User: The target is acyl carrier protein from Bacillota: MVFEKIKGIVEEQLDIDEEITKETSFEDMGVDSLDIFQLVVELEEAFEIEIDDSEAASMKTIGDAVEFVEKKIAK

The starting antibody Fv is: VH: EVQLVQSGAEVKKPGSSVKVSCKASGGSSSIIIDSWVRQAPGQGLEWMGGIDPKLGTTNYAQKFQGRVTITADESTSTAYMELSSLRSEDTAVYYCARFELGFSSSSDEAPSWGQGTLVTVSS VL: NFMLTQPHSVSESPGKTVTISCTRSSGSFRSRLVYWYQQRPGSAPTTVIYRGSDRPSGVPDRFSGSIDSSSNSASLTISGLKTEDEADYYCQSLELRNILLVFGGGTKLTVL

In silico complex, binder last:
Amino acid sequence: MVFEKIKGIVEEQLDIDEEITKETSFEDMGVDSLDIFQLVVELEEAFEIEIDDSEAASMKTIGDAVEFVEKKIAK
Amino acid sequence: EVQLVQSGAEVKKPGSSVKVSCKASGGSSSIIIDSWVRQAPGQGLEWMGGIDPKLGTTNYAQKFQGRVTITADESTSTAYMELSSLRSEDTAVYYCARFELGFSSSSDEAPSWGQGTLVTVSS
Amino acid sequence: NFMLTQPHSVSESPGKTVTISCTRSSGSFRSRLVYWYQQRPGSAPTTVIYRGSDRPSGVPDRFSGSIDSSSNSASLTISGLKTEDEADYYCQSLELRNILLVFGGGTKLTVL
């Protein structure tokens, strides 16, 4: 559920038309820091969470983002 | 807070070019966007384009595509806007504005504005 | 892309409250990337609201910002109006990925 929502955000906001899995890395998608920043903005809005600078820097894959969001919304 | 100081007023002839500078003092945010906005007499604010000085990535408003070039020198914290093929309707005050953002919203700074540079295009 | 629409002018008496609207034509506001600027005649704009509702240091607390998702609008509210508040006010949205700034047309506030 969280994965599918994040996948949809990534596909729409970053114009990705390749297969996205939890193992997909942001570097392999060719995204830059503005792309990652925009993704953080969309995640914070969609899930009503706050992502700090160190957390954003540690998200390397879609799976990292899913895991992070799941932890934030579980409490 | 970050202060932006722009180069002085210019008087130009039609067909020439102008290059306005914007020097930032202070600031060290993770994400920086330097933007250029102009205002013709009695008119509203009109976005021209912007640059991420770290990445060198630019975008220009369609109206100015082909006539505007925005550059930055990260070592001097200075952004530049050059507008070519000047016309009388390019007479305006030209502003720079800087957005300094962290990844977390709590690290954002309020945008800063330069003092403005009057460019007058007259024959 | 999208447009931001503001009323051309608003007026109200000293001591009263005014609200300036800013309606987004398509897509939702991202509150973090919504800004309000004040511009007095002959001066550069200054930021009075950023992150949708936050005041920079030095901006009086009688200035407040909000976003209403149901009408897809942002609002600047100024309470306890003073004659010094007479200025032009602009809303602006930032689309960071594309480095795109979208400004509203501006609203002239008159304090009668």
């Amino acid at each position: 559920m969280v994965f599918e929502k994040i996948k949809g955000i990534v596909e729409e906001q970053l114009d990705i038309d390749e297969e996205i899995t939890k193992e997909t890395s942001f570097e392999d998608m060719g995204v830059d820091s503005l792309d990652i920043f925009q993704l953080v903005v969309e995640l914070e809005e969609a899930f009503e969470i706050e992502i700090d600078d160190s957390e954003a820097a540690s998200m390397k894959t879609i799976g990292d983002a899913v895991e992070f969001v799941e932890k934030k919304i579980a409490k | 807070e970050v202060q932006l100081v722009q180069s002085g007023a210019e008087v130009k002839k039609p067909g020439s070019s102008v290059k306005v500078s914007c020097k930032a003092s202070g600031g060290s945010s993770s994400i920086i966007i330097d933007s250029w906005v102009r205002q013709a007499p009695g008119q509203g604010l009109e976005w021209m384009g912007g640059i991420d000085p770290k990445l060198g990535t630019t975008n220009y408003a369609q109206k100015f595509q082909g006539r505007v070039t925005i550059t930055a020198d990260e070592s001097t914290s200075t952004a530049y806007m050059e507008l070519s093929s000047l016309r009388s309707e390019d007479t305006a005050v030209y502003y720079c504005a800087r957005f300094e953002l962290g990844f977390s919203s709590s690290s954002d700074e309020a945008p800063s504005w330069g003092q403005g540079t009057l460019v007058t295009v007259s024959s | 892309n999208f447009m931001l629409t503001q009323p051309h002018s608003v007026s109200e008496s000293p001591g009263k409250t005014v609200t300036i609207s800013c309606t987004r034509s398509s897509g939702s506001f991202r509150s973090r990337l919504v800004y309000w600027y004040q511009q007095r005649p002959g001066s550069a704009p200054t930021t009075v609201i950023y992150r949708g509702s936050d005041r920079p240091s030095g901006v009086p607390d009688r200035f407040s910002g909000s976003i209403d998702s149901s009408s897809n609008s942002a609002s600047l509210t100024i309470s306890g109006l003073k004659t010094e508040d007479e200025a032009d006010y602009y809303c602006q949205s930032l689309e960071l990925r594309n480095i795109l700034l979208v400004f509203g047309g501006g609203t002239k506030l008159t304090v009668l």

How does it sit?

Model: Every structure and binding effect here is computed, not measured. Numbering runs sequentially along each chain.

The Fv covers an acidic, mostly helical surface with exposed hydrophobic side chains. Loops from both chains surround target L34 and F37, while CDR-H3 reaches target D53 and CDR-L1 lies against target V41.

User: What about heavy-chain S107->H with light-chain R97->L?

Model: S107 in CDR-H3 hydrogen-bonds to target D53. R97 in CDR-L3 forms salt bridges with target D15 and D35 and hydrogen-bonds to the backbone of Q13 and L14. Predicted binding is reduced, so the start remains the current lead. The mutant has no reliable pose. Losing arginine's polar network is a plausible cause, though neither change is isolated.

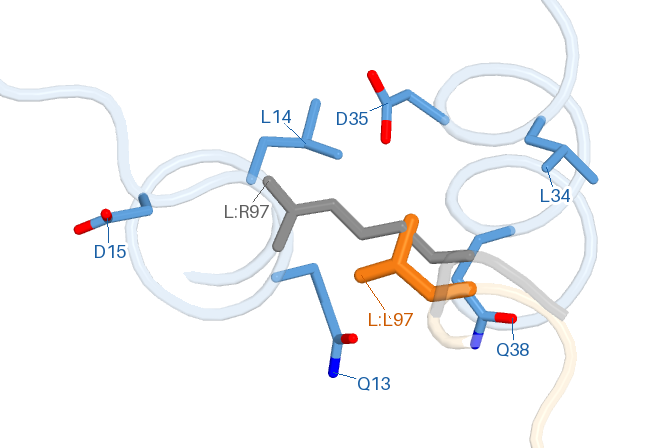
Light-chain R97->L, old side chain gray and new orange, with target residues including D15 and D35 in blue. In every panel, a dashed line is a polar contact in that particular model; some don't hold up in repeat predictions, and the text doesn't count them.

User: And light-chain L96->V?

Model: L96 in CDR-L3 touches target F37 and makes a backbone hydrogen bond to Q38. Computed binding goes up sharply, making this the current lead. Valine keeps both contacts and adds target L34. Heavy-chain F103 gains target V40, though heavy-chain S104 loses its bond to target E50. The shorter, branched side chain may let the hydrophobic surfaces fit more closely.

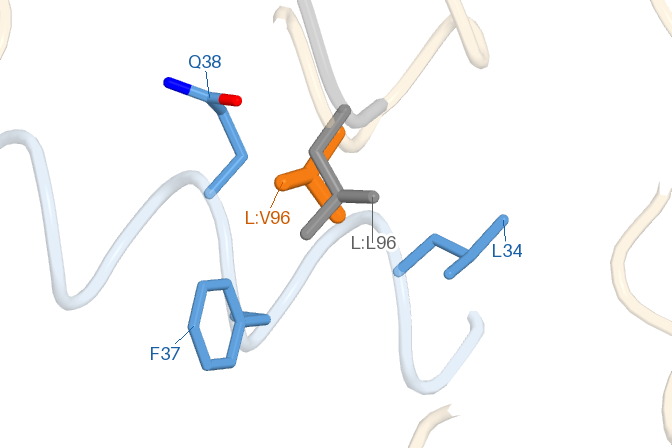
Light-chain L96->V beside target L34, F37 and Q38.

User: What does light-chain R32->P do?

Model: R32 in CDR-L1 rests against target F37 and forms a salt bridge with E44. This mutant ranks far worse than the current lead and cannot be placed with confidence. Proline removes the positive charge and may also distort the loop.

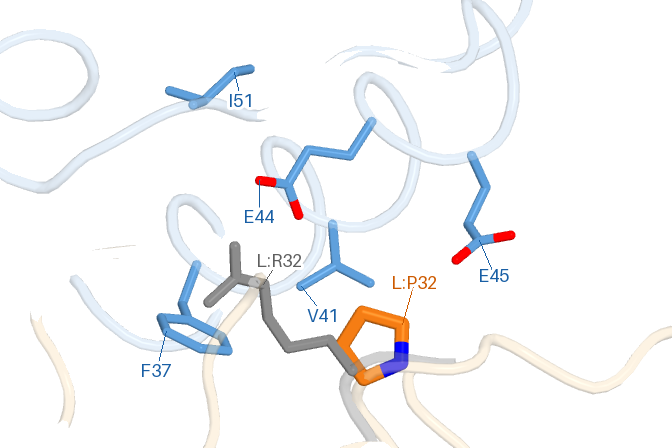
Light-chain R32->P, overlaid on the earlier pose, near target F37 and E44.

User: How about heavy-chain G102->S with light-chain E95->D?

Model: G102 in CDR-H3 grazes target F37 and D53, and E95 in CDR-L3 grazes target Q38. Predicted binding is greatly reduced. The Fv adopts a different pose, with S102 brushing target S33 and D95 making no lasting contact. Such faint contacts don't explain the drop.

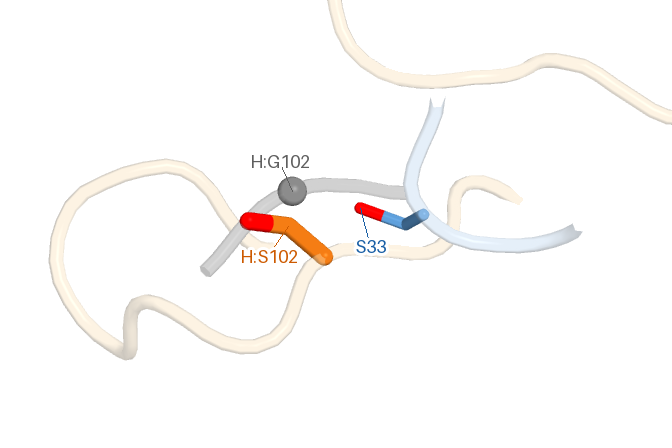
Heavy-chain G102->S near target S33, with the old binder overlaid on the new pose.

User: Heavy-chain L55->Y with light-chain R30->N?

Model: L55 in CDR-H2 touches target D32 and L34. R30 in CDR-L1 lies along target V41, E42 and E45, pairing its charge with E42. The pair is predicted to diminish binding. Y55 trades target L34 for S33, and N30 only skims V41 and E45. Poorer packing at either site could be responsible.

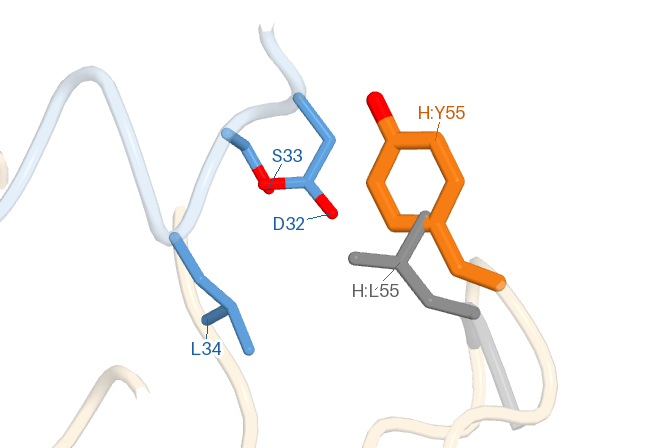
Heavy-chain L55->Y beside target D32, S33 and L34.

User: Heavy-chain S105->R with light-chain R30->L?

Model: S105 in CDR-H3 has no stable contact, while R30 has its packing and its salt bridge to target E42. Predicted binding is improved, and both changes enter the current lead. R105 reaches target E50, and L30 still covers V41, E42 and E45. The E42 salt bridge thus seems dispensable here, although neither change can take sole credit.

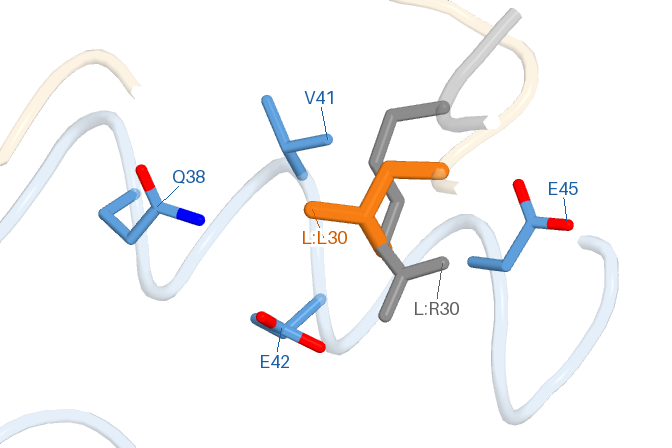
Light-chain R30->L beside target V41, E42 and E45.

User: What happens with light-chain R32->F?

Model: R32 now touches target V41 as well as F37, and still pairs with E44. Computed binding goes down steeply. Phenylalanine finds no steady contact, and the pose shifts. As with proline, the lost salt bridge is a likely cause.

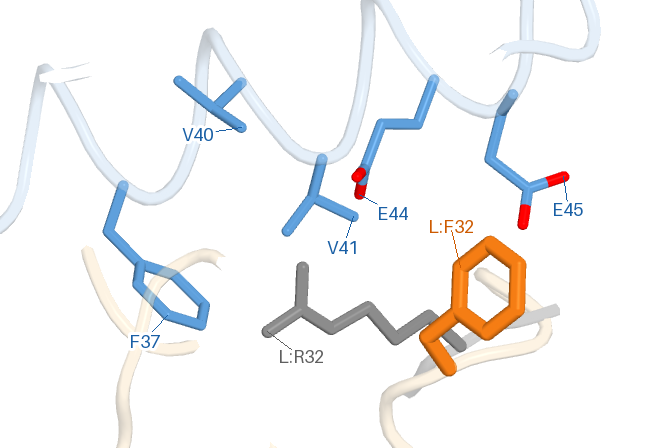
Light-chain R32->F near target F37, V41 and E44.

User: And heavy-chain S104->T with S106->R?

Model: In CDR-H3, S104 touches target D52 and makes a backbone hydrogen bond to D53, while S106 hardly reaches E50. The mutant ranks worse. T104 keeps those contacts and R106 gains a salt bridge with target E50, but heavy-chain F103 loses its contact with target F37 and its backbone bond to D53. That disturbance may outweigh the new charge pair.

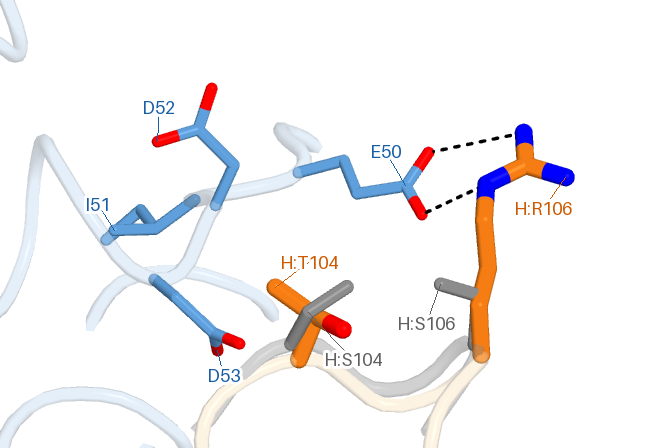
Heavy-chain S104->T and S106->R beside target E50, D52 and D53.

User: Light-chain S31->K?

Model: S31 in CDR-L1 makes backbone and side-chain hydrogen bonds to target E45. This mutant is less likely to bind, by the model. Lysine only brushes E45, and light-chain V96 and R97 lose their backbone bonds to target Q38. A small hydroxyl apparently suits this spot better than a long, charged side chain.

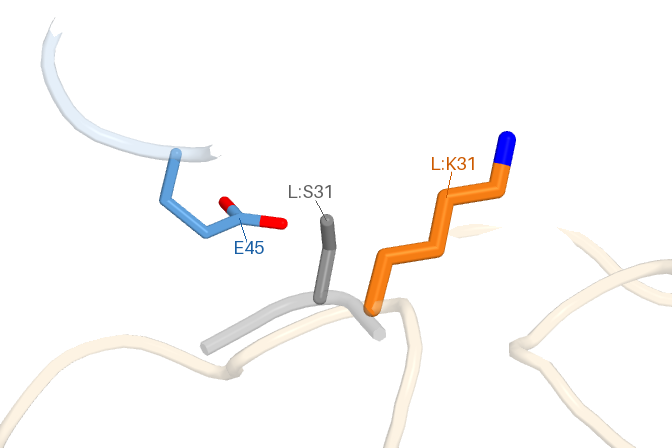
Light-chain S31->K beside target E45.

User: What about heavy-chain G102->S alone?

Model: G102 still only grazes target F37 and D53. The change is predicted to boost binding and joins the current lead. Serine's own contacts stay faint, but heavy-chain F103 gains target V40 and heavy-chain S104 gains a bond to the target D53 backbone. Light-chain R97 loses its bridge to target D15.

Serine may steady the loop. Its earlier poor showing could reflect light-chain E95->D, though the surrounding design also differs.

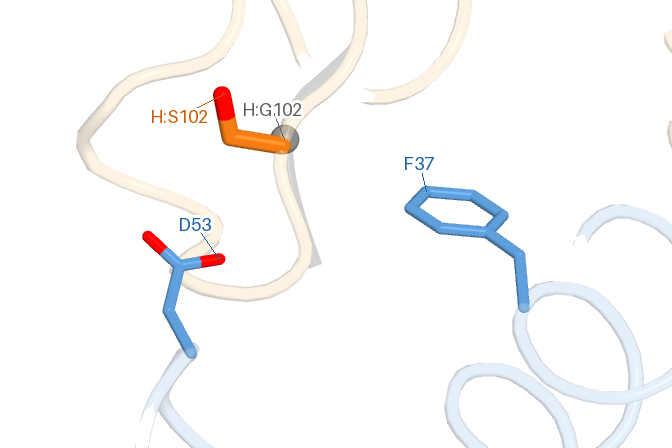
Heavy-chain G102->S beside target F37 and D53.

User: And heavy-chain S102->F?

Model: S102 sits just within reach of target F37 and D53. Predicted binding is much reduced, and no dependable pose emerges. There may be too little room for a ring.

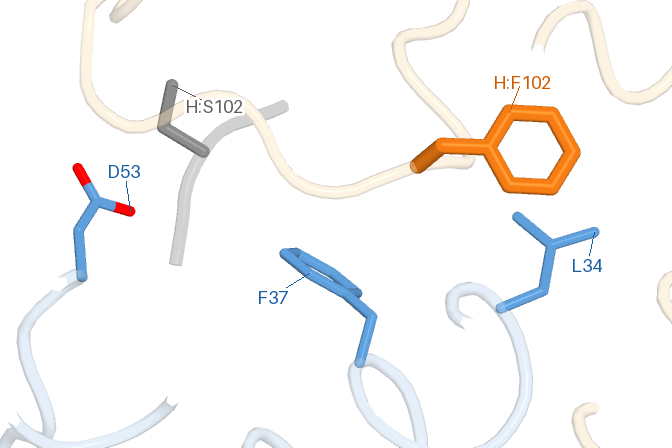
Heavy-chain S102->F, overlaid on the earlier pose, near target L34, F37 and D53.

User: Heavy-chain F103->G with light-chain R32->Y?

Model: F103 in CDR-H3 nestles among target I36, F37, V40, D53 and A56, while R32 pairs with target E44. The mutant ranks far worse, and its placement is uncertain. Removing the ring and the salt bridge could both hurt, but their effects cannot be separated.

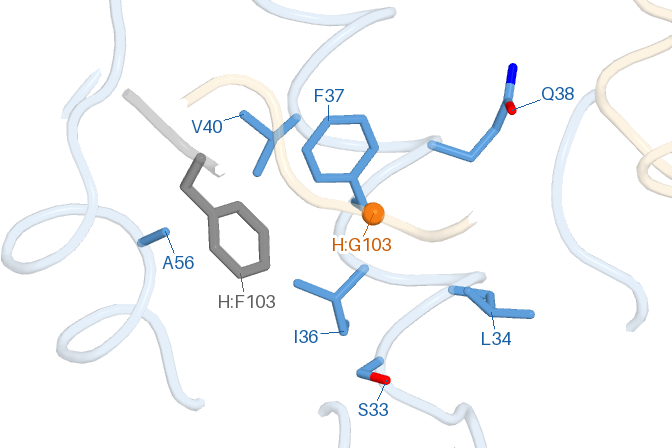
Heavy-chain F103->G, overlaid on the earlier pose, near target I36, F37, V40 and A56.

User: Heavy-chain S104->D with light-chain S31->G?

Model: These serines hydrogen-bond to target D53 and E45, respectively. Computed binding goes down markedly, with no trustworthy pose. Aspartate may be repelled by target D52 and D53, and glycine has no hydroxyl to offer E45.

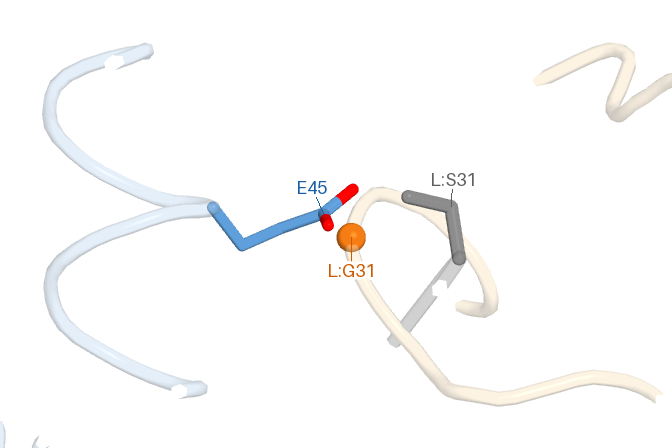
Light-chain S31->G, overlaid on the earlier pose, near target E45.

User: What does heavy-chain R105->P do?

Model: R105 leans on target E50. The change is predicted to diminish binding greatly. Proline merely grazes target A57, heavy-chain S104 loses its bond to the target D53 backbone, and light-chain R32 and L33 lose target V41. Its constrained backbone probably reshapes CDR-H3.

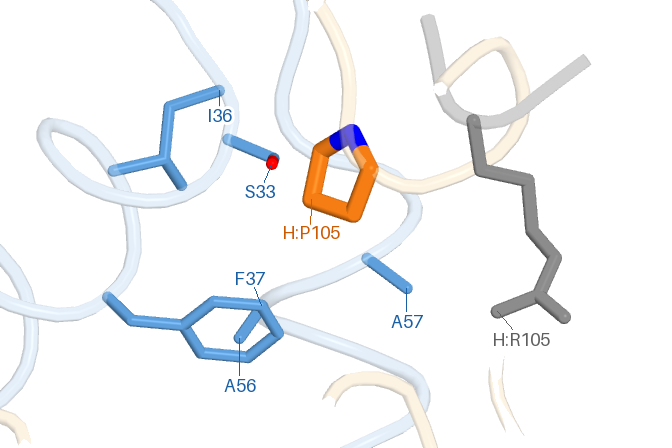
Heavy-chain R105->P near target A56 and A57, with the old binder overlaid on the new pose.

User: Heavy-chain R105->L with light-chain E95->N?

Model: R105 contacts target E50, while E95 scarcely meets target Q38. By the model, this mutant is far less likely to bind, and its pose is unresolved. Losing a positive charge near E50 may matter, or E95 may support its own loop.

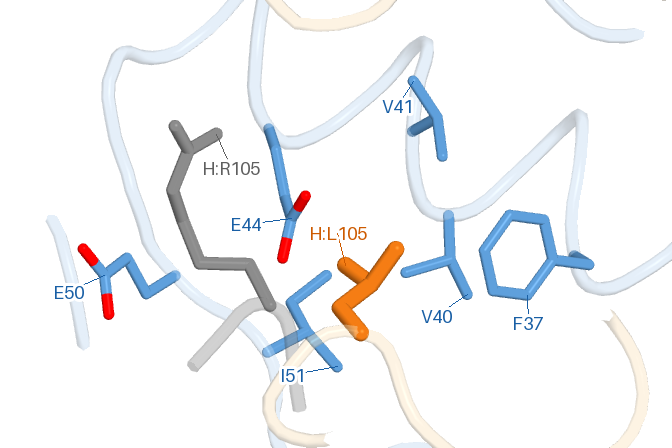
Heavy-chain R105->L, overlaid on the earlier pose, near target E44, E50 and I51.

User: Which design ranks best overall?

Model: The current lead does: VH: EVQLVQSGAEVKKPGSSVKVSCKASGGSSSIIIDSWVRQAPGQGLEWMGGIDPKLGTTNYAQKFQGRVTITADESTSTAYMELSSLRSEDTAVYYCARFELSFSRSSDEAPSWGQGTLVTVSS VL: NFMLTQPHSVSESPGKTVTISCTRSSGSFLSRLVYWYQQRPGSAPTTVIYRGSDRPSGVPDRFSGSIDSSSNSASLTISGLKTEDEADYYCQSLEVRNILLVFGGGTKLTVL

It carries heavy-chain G102->S and S105->R with light-chain R30->L and L96->V. It ranks far better than the start, and its interface is predicted with confidence.

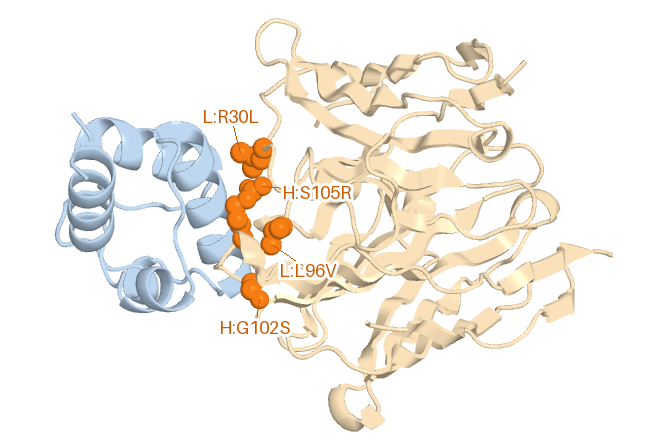
The final complex, target pale blue and binder pale orange, with side chains that differ from the start as orange spheres.

User: What does this target want from a binder?

Model: The predictions favor close hydrophobic packing over target L34, F37, V40 and V41, supplied by an aromatic heavy-chain F103, a compact light-chain V96, and leucines at heavy-chain 55 and light-chain 30.

Around that patch, they favor arginines facing acids: light-chain R32 at target E44, light-chain R97 at target D35, and heavy-chain R105 at target E50. Small serines suit heavy-chain 102 and 104 and light-chain 31. Several of these preferences rest on paired changes and are less certain.

The predictions argue against replacing light-chain R32, putting bulk at heavy-chain 102 or proline at 105, and possibly altering light-chain E95. Even on this acidic target, they disfavor added positive charge where it costs existing packing or hydrogen bonds.